Scientist: The target is an ASCH domain-containing protein from Schleiferilactobacillus: MQEWQLHLYQDQFDLLKAGTKTVEIRLRNSDIDKVQPMDIIHFVPAPEDGKHEVAAVVTDINTFDTFEQGLRHFPPTAVGSPAGTSVADMVQAMYKIYTPEQEAMKGVVFFTVNRIMSN

The starting nanobody, numbered sequentially along its chain, is: QVQLVETGGGLVQPGGSLKLSCAASGSLSSFNTVGWYRQAPGKQRELVATMLNDGRIYSEDSVKGRFTISRDNAKNTVYLQMNSLKPEDTAVYYCNALDIREGDRQYWGQGTQVTVSS

Modelled complex:
């Protein structure tokens, strides 16, 4: 079991904390490919406030060649999009963060996570 | 790979002003956030002001109206204009950049000291 840290924009962090978002999407690379089921990811807001994090256990890992392929496998709310958001609109949102060239070179990974609630 | 270098710190009297600069060795447009944190002795590092790549700005309430973040993309430099400085603003100020796209990498400068004292 290893522990990792990933940043989320504040709106996505809030959705993860609420339990609405359960799937995080990243480009593959040699470091992110080391994440395994049962690993813990400490999600922190971007920008960091030094005060808040949500720890989550990785329960499933799915890789795809494209965001579109992956986004068809999950309801929009699981990936942090409003209910009813089309796959095309979600793909456009991903391209505000990533480029189609990065997608084509690296492929994508979807981490299904279960947040660890603190009392 | 990315280096951040802060300048512009110093000693200033209460009510005074300083402008901090952070020069980046890479393109500022490649970062999801760029901004400023500060750490006073014996305290944890705290956010001061940050700018998202879409232009949105976050500032801590205690500095709103007094501190302004800005950037010059041609110079790959982010600025913090600090006005109406108070003794409680005394800290080391750090430039920070975050790149979520390439492995979720965070970069910190070495810091510049700001001291507000009579």
């Amino acid at each position: 079991m290893q522990e990792w840290q990933l940043h989320l924009y504040q709106d996505q962090f809030d959705l993860l904390k609420a339990g609405t978002k359960t799937v995080e999407i990243r480009l593959r690379n040699s470091d992110i490919d080391k994440v395994q089921p049962m690993d813990i990811i400490h999600f922190v807001p971007a920008p960091e406030d030094g005060k808040h994090e949500v720890a989550a256990v990785v329960t499933d890992i799915n890789t795809f060649d494209t965001f579109e392929q992956g986004l068809r496998h999950f309801p929009p709310t699981a990936v942090g999009s409003p209910a009813g958001t089309s796959v095309a609109d979600m793909v456009q949102a991903m391209y505000k963060i990533y480029t189609p060239e990065q997608e084509a070179m690296k492929g994508v990974v979807f981490f299904t996570v279960n947040r660890i609630m603190s009392n | 790979q990315v280096q951040l270098v802060e300048t512009g710190g110093g000693l200033v009297q209460p009510g005074g002003s300083l402008k901090l600069s952070c020069a980046a060795s890479g393109s500022l447009s490649s970062f999801n956030t760029v901004g400023w944190y500060r750490q006073a002795p014996g305290k944890q590092r705290e956010l001061v002001a940050t700018m998202l790549n879409d232009g949105r700005i976050y500032s801590e309430d205690s500095v709103k109206g007094r501190f302004t973040i800005s950037r010059d993309n041609a110079k790959n430099t982010v600025y913090l204009q600090m006005n109406s400085l108070k003794p409680e603003d005394t800290a080391v100020y750090y430039c920070n950049a975050l790149d979520i796209r390439e492995g979720d990498r965070q970069y910190w400068g070495q810091g510049t000291q700001v001291t507000v004292s009579s």

All structures and outcomes here are computed predictions, untested by experiment.

What happens when the binder's Gln106, in CDR3, goes to Thr?

Colleague: That change is predicted to be beneficial. Gln106 lies against the target's His7 and hydrogen bonds to its Glu48, whereas the shorter Thr only grazes His7. Losing contacts doesn't explain the gain, but Thr106 enters the baseline, the best design so far.

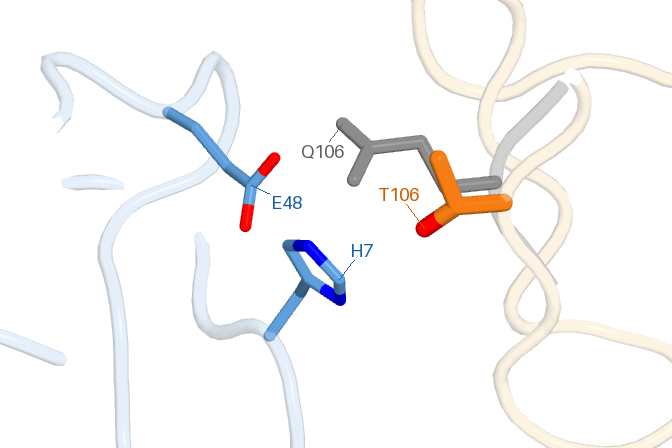
Gln106 to Thr near His7 and Glu48, with the old side chain gray, the new one orange and target residues blue. In every panel, a dashed line is a polar contact in that particular model; some don't hold up in repeat predictions, and the text doesn't count them.

Scientist: And Tyr58 to Thr, in CDR2?

Colleague: It is predicted to be neutral. The Tyr ring rests on Pro47 in a target loop, and Thr makes no lasting contact, so that packing seems dispensable. The baseline keeps Tyr58.

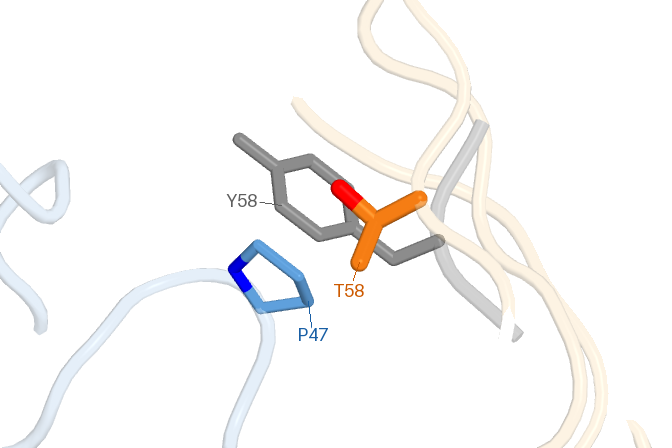
Tyr58 to Thr beside the target's Pro47.

Scientist: What about Arg101 to Gly with Asp104 to Glu, both in CDR3?

Colleague: The pair is computed to be unfavorable. Glu104 preserves what Asp does, packing against the target's Leu6 and His7, hydrogen bonding to His7's backbone and side chain, and forming a salt bridge with Arg26. Gly101 gives up Arg's packing against the target's Ile97 and Tyr98 and its bond to the Ile97 backbone. The binder's Arg105 also loses its salt bridge to the target's Asp31. Those losses may outweigh new CDR2 contacts with the target's Tyr9 and Asp11, though neither change is isolated.

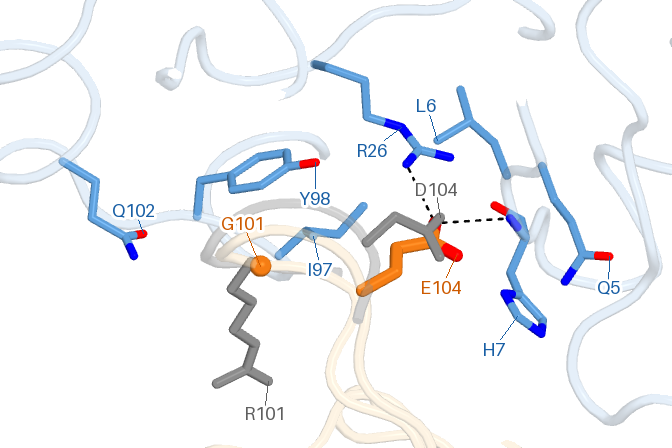
Arg101 to Gly and Asp104 to Glu, with target residues including His7, Arg26, Ile97 and Tyr98.

Scientist: Suppose Arg101 goes to Lys, and Glu102 to Asn.

Colleague: This variant is predicted to be harmless, with no gain, so the baseline stands. Lys101 stays against the target's Tyr98 but lets go of Ile97. Asn102 merely brushes the target's Gln102, losing Glu's hydrogen bond to it and the salt bridge to the target's Lys106. Apparently neither link is essential.

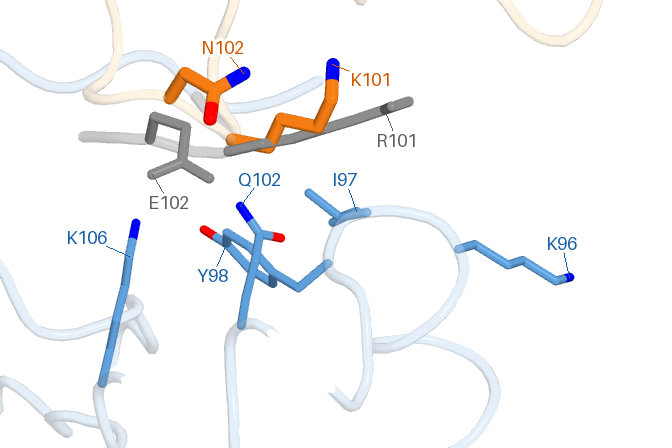
Arg101 to Lys and Glu102 to Asn near the target's Ile97, Tyr98, Gln102 and Lys106.

Scientist: How does Asp104 to Phe fare alone?

Colleague: It is predicted to be strongly deleterious, and the binder can no longer be placed reliably. Phe can reproduce neither Asp's hydrogen bonds to the target's His7 nor its charge pairing with Arg26. A small acid on these target strands probably anchors CDR3, and a bulky nonpolar ring is a poor substitute.

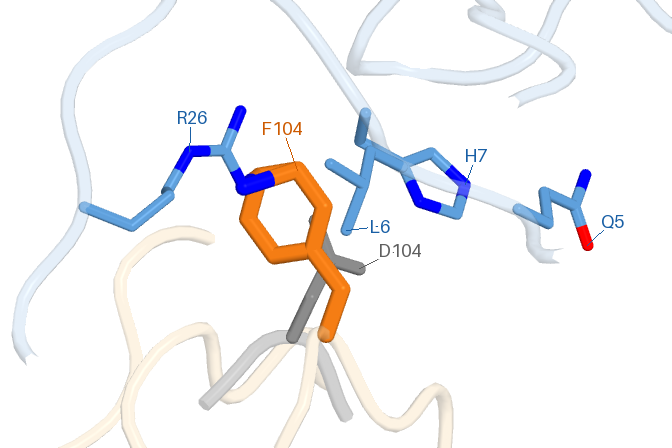
Asp104 to Phe by the target's Leu6, His7 and Arg26.

Scientist: What of Asn32 to Leu in CDR1, plus Leu98 to Asn in CDR3?

Colleague: Together they are predicted to be harmful. Leu32 touches the target's Tyr9 and Ala46 but cannot keep Asn's hydrogen bond to Tyr9. Asn98 stays against the target's His7 and adds a hydrogen bond there. CDR2 gains links to Tyr9 and Asp11, while the binder's Arg101 loses its packing with Ile97 and its Glu102 loses the bond to Gln102. Either change could be responsible, and the new polar contacts don't compensate.

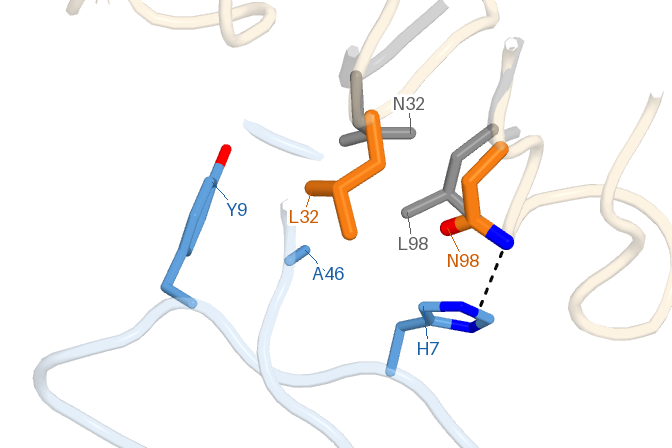
Asn32 to Leu and Leu98 to Asn with the target's His7, Tyr9 and Ala46.

Scientist: And Leu98 to Gln with Glu102 to Leu?

Colleague: That is computed to be highly unfavorable, leaving no trustworthy arrangement of the complex. Gln puts a polar group where Leu meets the target's His7, and Leu102 cannot bond to the target's Gln102 or Lys106. Since the earlier Asn102 variant tolerates losing those bonds, their absence alone is an unlikely explanation.

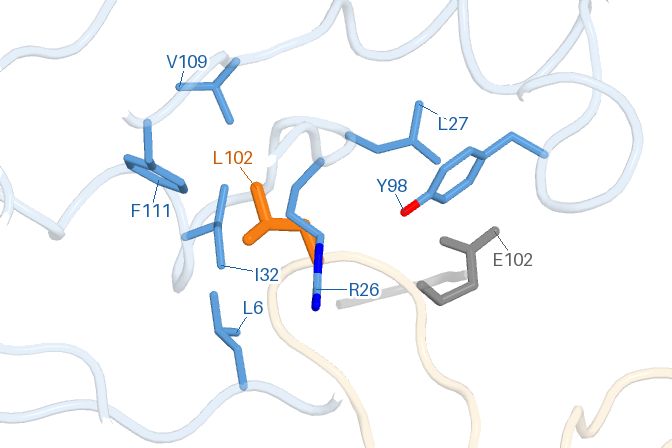
Glu102 to Leu, overlaid on the baseline's pose, with target residues including Arg26, Leu27 and Tyr98.

Scientist: Take Ile100 to Leu, Glu102 to Lys, Gly103 to Asp and Arg105 to Tyr, all in CDR3.

Colleague: The combination is predicted to be very harmful, and its docking is uncertain. Lys102 reverses the charge facing the target's Lys106, Tyr105 cannot form Arg's salt bridge to Asp31, and Asp103 adds bulk and charge where Gly skims the target's Asn29. Leu100 is a milder swap beside the target's Ile97. The blame can't be assigned from this variant.

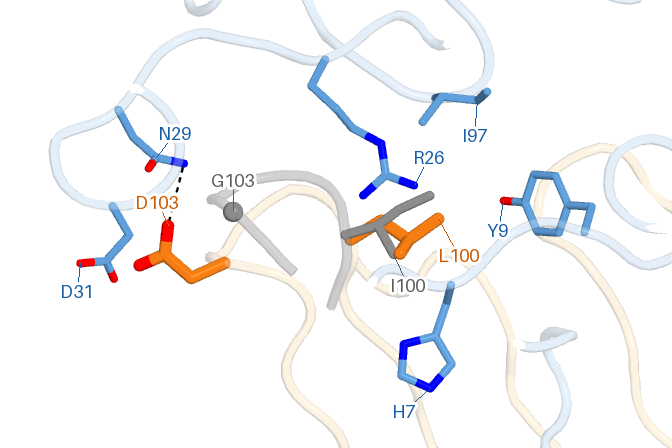
Ile100 to Leu and Gly103 to Asp near the target's Asn29, Asp31 and Ile97.

Scientist: What about Leu98 to Arg, Gly103 to Ser, Asp104 to Glu and Thr106 to Glu?

Colleague: This set is predicted to be severely deleterious, with no dependable binding geometry. Positions 98 and 106 both border the target's His7 and both become charged, while Ser103 may stiffen the loop. Glu104 can make Asp's contacts, as seen earlier, but that doesn't clear it here.

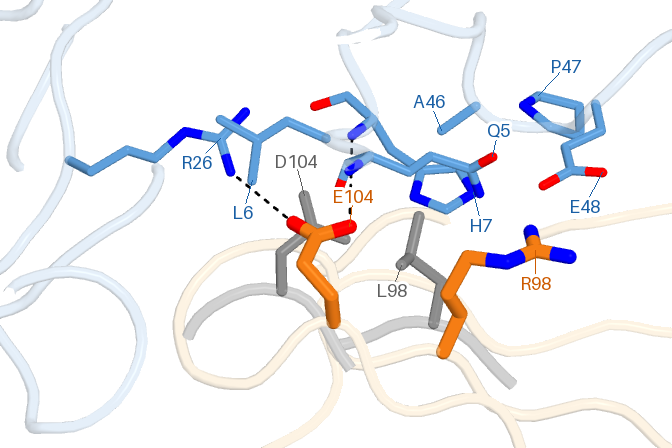
Leu98 to Arg and Asp104 to Glu around the target's His7, Arg26 and Glu48.

Scientist: And Ile100 to Leu by itself?

Colleague: The prediction is neutral. Leu keeps Ile's contact with the target's Ile97 and also reaches Tyr9, so either aliphatic side chain seems to suit. This suggests that the earlier variant containing Leu100 suffers from its other changes. Ile100 stays.

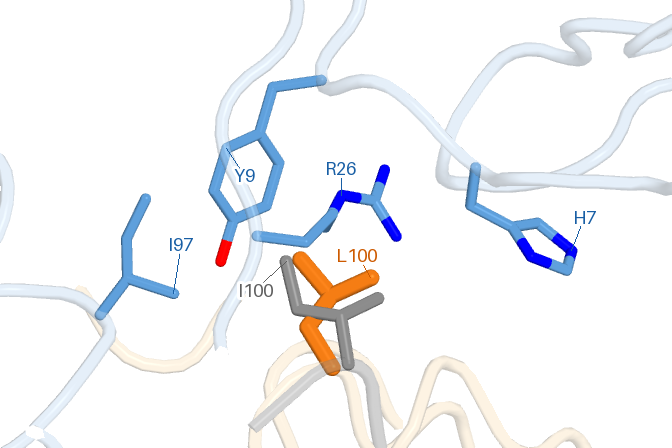
Ile100 to Leu with the target's His7, Tyr9, Arg26 and Ile97.

Scientist: How about Asn32 to Asp and Thr33 to Phe in CDR1, Arg56 to Ile in CDR2, and Glu102 to Asn?

Colleague: These are computed to be favorable, and all join the baseline. Thr33 touches only the target's Pro47, while Phe spreads across Tyr9, Ala46 and Pro47. Asp32 keeps the hydrogen bond to Tyr9, Asn102 bonds to the target's Gln102 without the salt bridge, and position 56 has no stable contact before or after. The binder's Ile100 gains Tyr9, and its Arg101 loses the bond to Ile97's backbone. The ring's broader nonpolar coverage is a plausible reason, though no single change can take the credit.

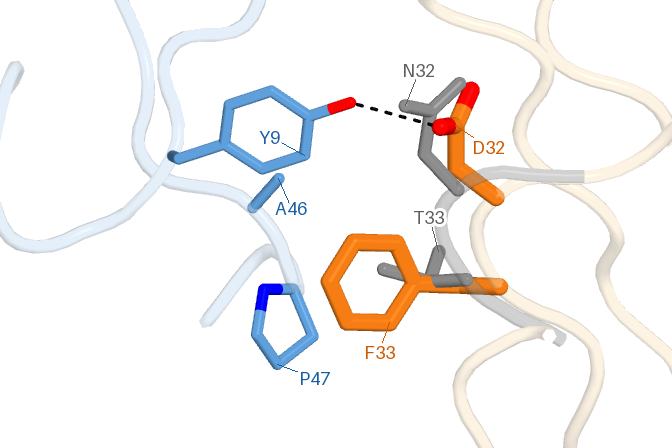
Asn32 to Asp and Thr33 to Phe beside the target's Tyr9, Ala46 and Pro47.

Scientist: From there, what about Phe33 to Tyr, Leu98 to Arg, Arg101 to Lys and Thr106 to Ser?

Colleague: The result is computed to be very unfavorable, and the binder finds no convincing position. Arg98 brings a long, charged side chain to where Leu now fits against the target's His7 and Ala46. The other swaps are more conservative, so I suspect Arg98, although Tyr33's added hydroxyl could also matter.

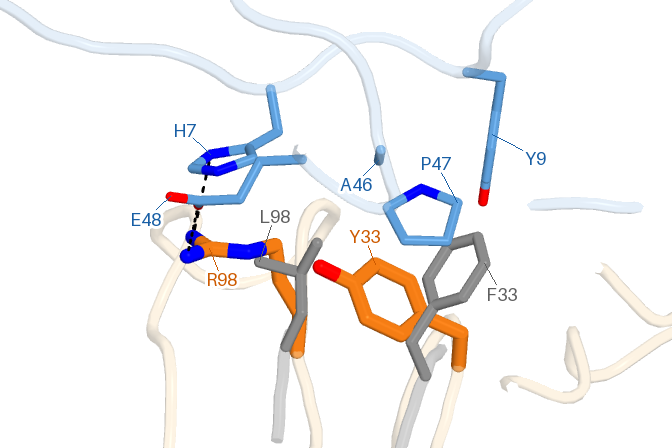
Phe33 to Tyr and Leu98 to Arg near the target's His7, Tyr9, Ala46 and Pro47.

Scientist: And Phe33 to Pro, Leu98 to Val, Arg101 to His and Asp104 to Ser?

Colleague: They are predicted to be strongly harmful, leaving the complex without a credible structure. Pro removes the aromatic ring from the target's Tyr9, Ala46 and Pro47, Val and His have less reach, and Ser lacks the charge to pair with the target's Arg26. Given the result for Phe104, losing that acid probably contributes.

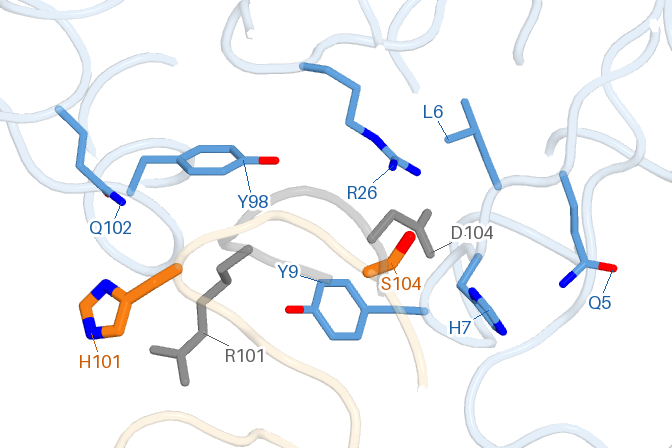
Arg101 to His and Asp104 to Ser, overlaid on the baseline's pose, near the target's His7, Arg26 and Tyr98.

Scientist: What does Leu52 to Asp, in CDR2, do with Arg101 to Lys?

Colleague: This pair is predicted to be helpful, and both changes carry forward. Lys101 leans on the target's Ile97 as Arg does, and neither Leu52 nor Asp52 holds a contact with the target. The binder's framework Leu47 loses touch with the target's Pro47. The contacts don't account for the improvement.

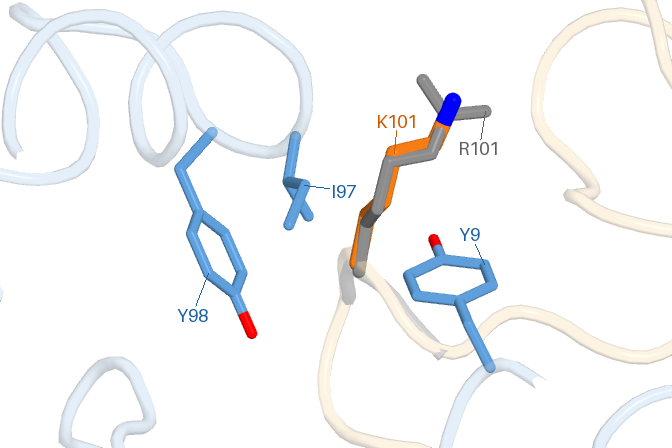
Arg101 to Lys with the target's Tyr9, Ile97 and Tyr98.

Scientist: And its CDR2 neighbor, Asn53 to Ser?

Colleague: That change is predicted to be harmless but no better. Neither small polar residue engages the target consistently, which may explain the indifference, although the binder's Lys101 picks up the target's Tyr98. Asn53 remains.

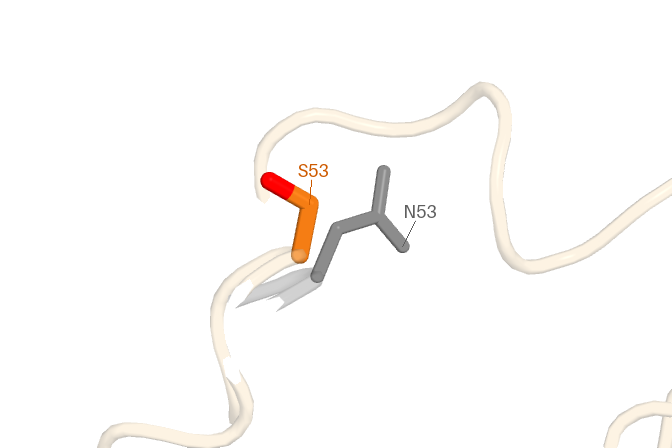
Asn53 to Ser, with no target residue close enough to be drawn.

Scientist: What happens with Ile100 to Lys and Asp104 to Tyr?

Colleague: The variant is predicted to be highly deleterious, and the binder sits differently. Ile100's packing against the target's His7 and Tyr9 gives way to a glancing contact between Lys and Asp31. Tyr104 lies against the target's Arg26 and hydrogen bonds to Asn29, but the salt bridge and the bonds to His7 are gone. Both positions lose His7, which may explain the shift.

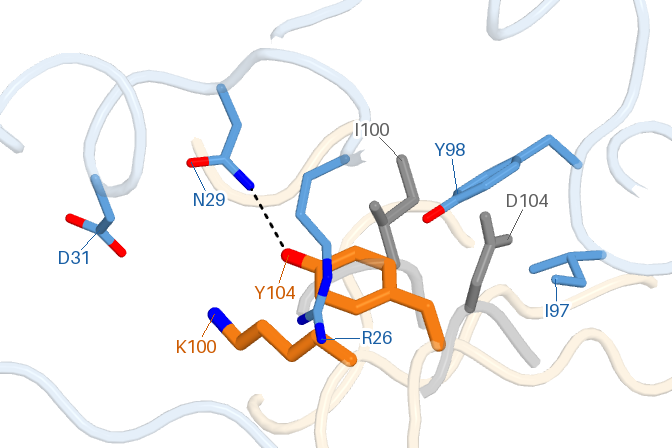
Ile100 to Lys and Asp104 to Tyr, with the binders superimposed, near the target's Arg26, Asn29 and Asp31.

Scientist: What about Asn102 to Leu with Arg105 to Lys?

Colleague: That pair is computed to be strongly unfavorable, with no reliable placement on the target. Leu cannot hydrogen bond to the target's Gln102. Lys keeps the positive charge but lacks Arg's reach and broad guanidinium group for meeting Asp31. Either could matter, and both variants with Leu102 fare badly.

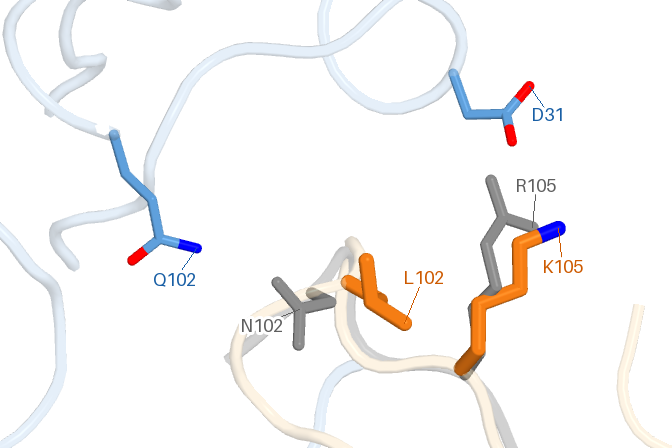
Asn102 to Leu and Arg105 to Lys, overlaid on the baseline's pose, by the target's Asp31 and Gln102.

Scientist: And Leu98 to Gln with Arg105 to His?

Colleague: It is predicted to be very harmful, and the binder adopts another pose. Gln98 leaves the target's His7 and Ala46 and hydrogen bonds to Gln102 instead. His105, shorter and mostly uncharged, loses the salt bridge to Asp31 and finds no lasting partner. Both losses may help displace the binder.

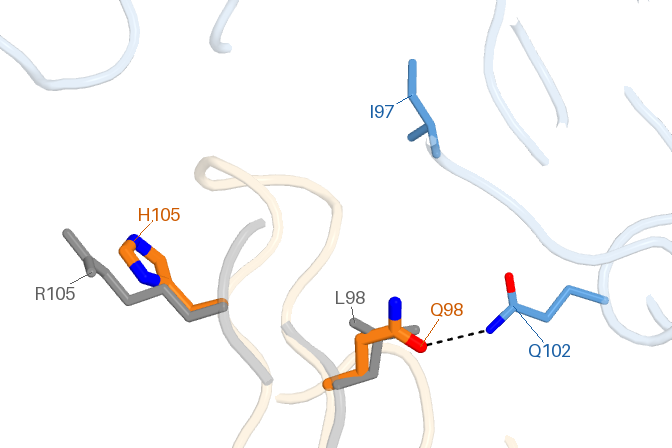
Leu98 to Gln and Arg105 to His, with the binders superimposed, near the target's Ile97 and Gln102.

Scientist: Which design comes out best?

Colleague: The baseline carrying Asn32 to Asp, Thr33 to Phe, Leu52 to Asp, Arg56 to Ile, Arg101 to Lys, Glu102 to Asn and Gln106 to Thr. It is predicted to be far better than the start, with moderate confidence in its interface.

Its sequence is: QVQLVETGGGLVQPGGSLKLSCAASGSLSSFDFVGWYRQAPGKQRELVATMDNDGIIYSEDSVKGRFTISRDNAKNTVYLQMNSLKPEDTAVYYCNALDIKNGDRTYWGQGTQVTVSS

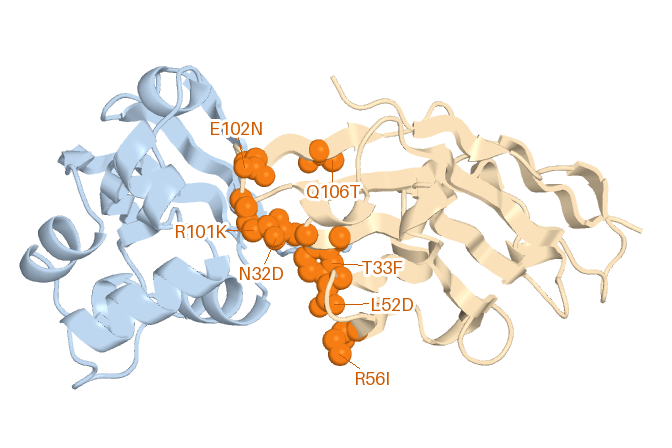
The final complex, with the target pale blue, the binder pale orange and side chains that differ from the start as orange spheres.

Scientist: So what does this target want from a binder?

Colleague: Most clearly, the predictions favor Asp104, bonded to the target's His7 and paired with Arg26. They also favor Leu98 against His7 and Ala46, and Arg105 opposite Asp31, though those positions never change alone. Ile or Leu suits 100, beside the target's Tyr9. Lys or Arg suits 101, against the helical Ile97, and polar Asn or Glu suits 102, facing Gln102.

In CDR1, the favored design has Asp32 hydrogen bonding to the target's Tyr9 and Phe33 covering Ala46 and Pro47. The binder's Thr50 and Tyr58 also meet Pro47, and its framework Tyr37 bonds to the backbone of Glu48. Thr is preferred to Gln at 106, while 53 and 58 tolerate smaller residues.

The predictions argue against an aromatic residue at 104 and, less certainly, against polar or charged residues at 98, Leu at 102 and replacing Arg105.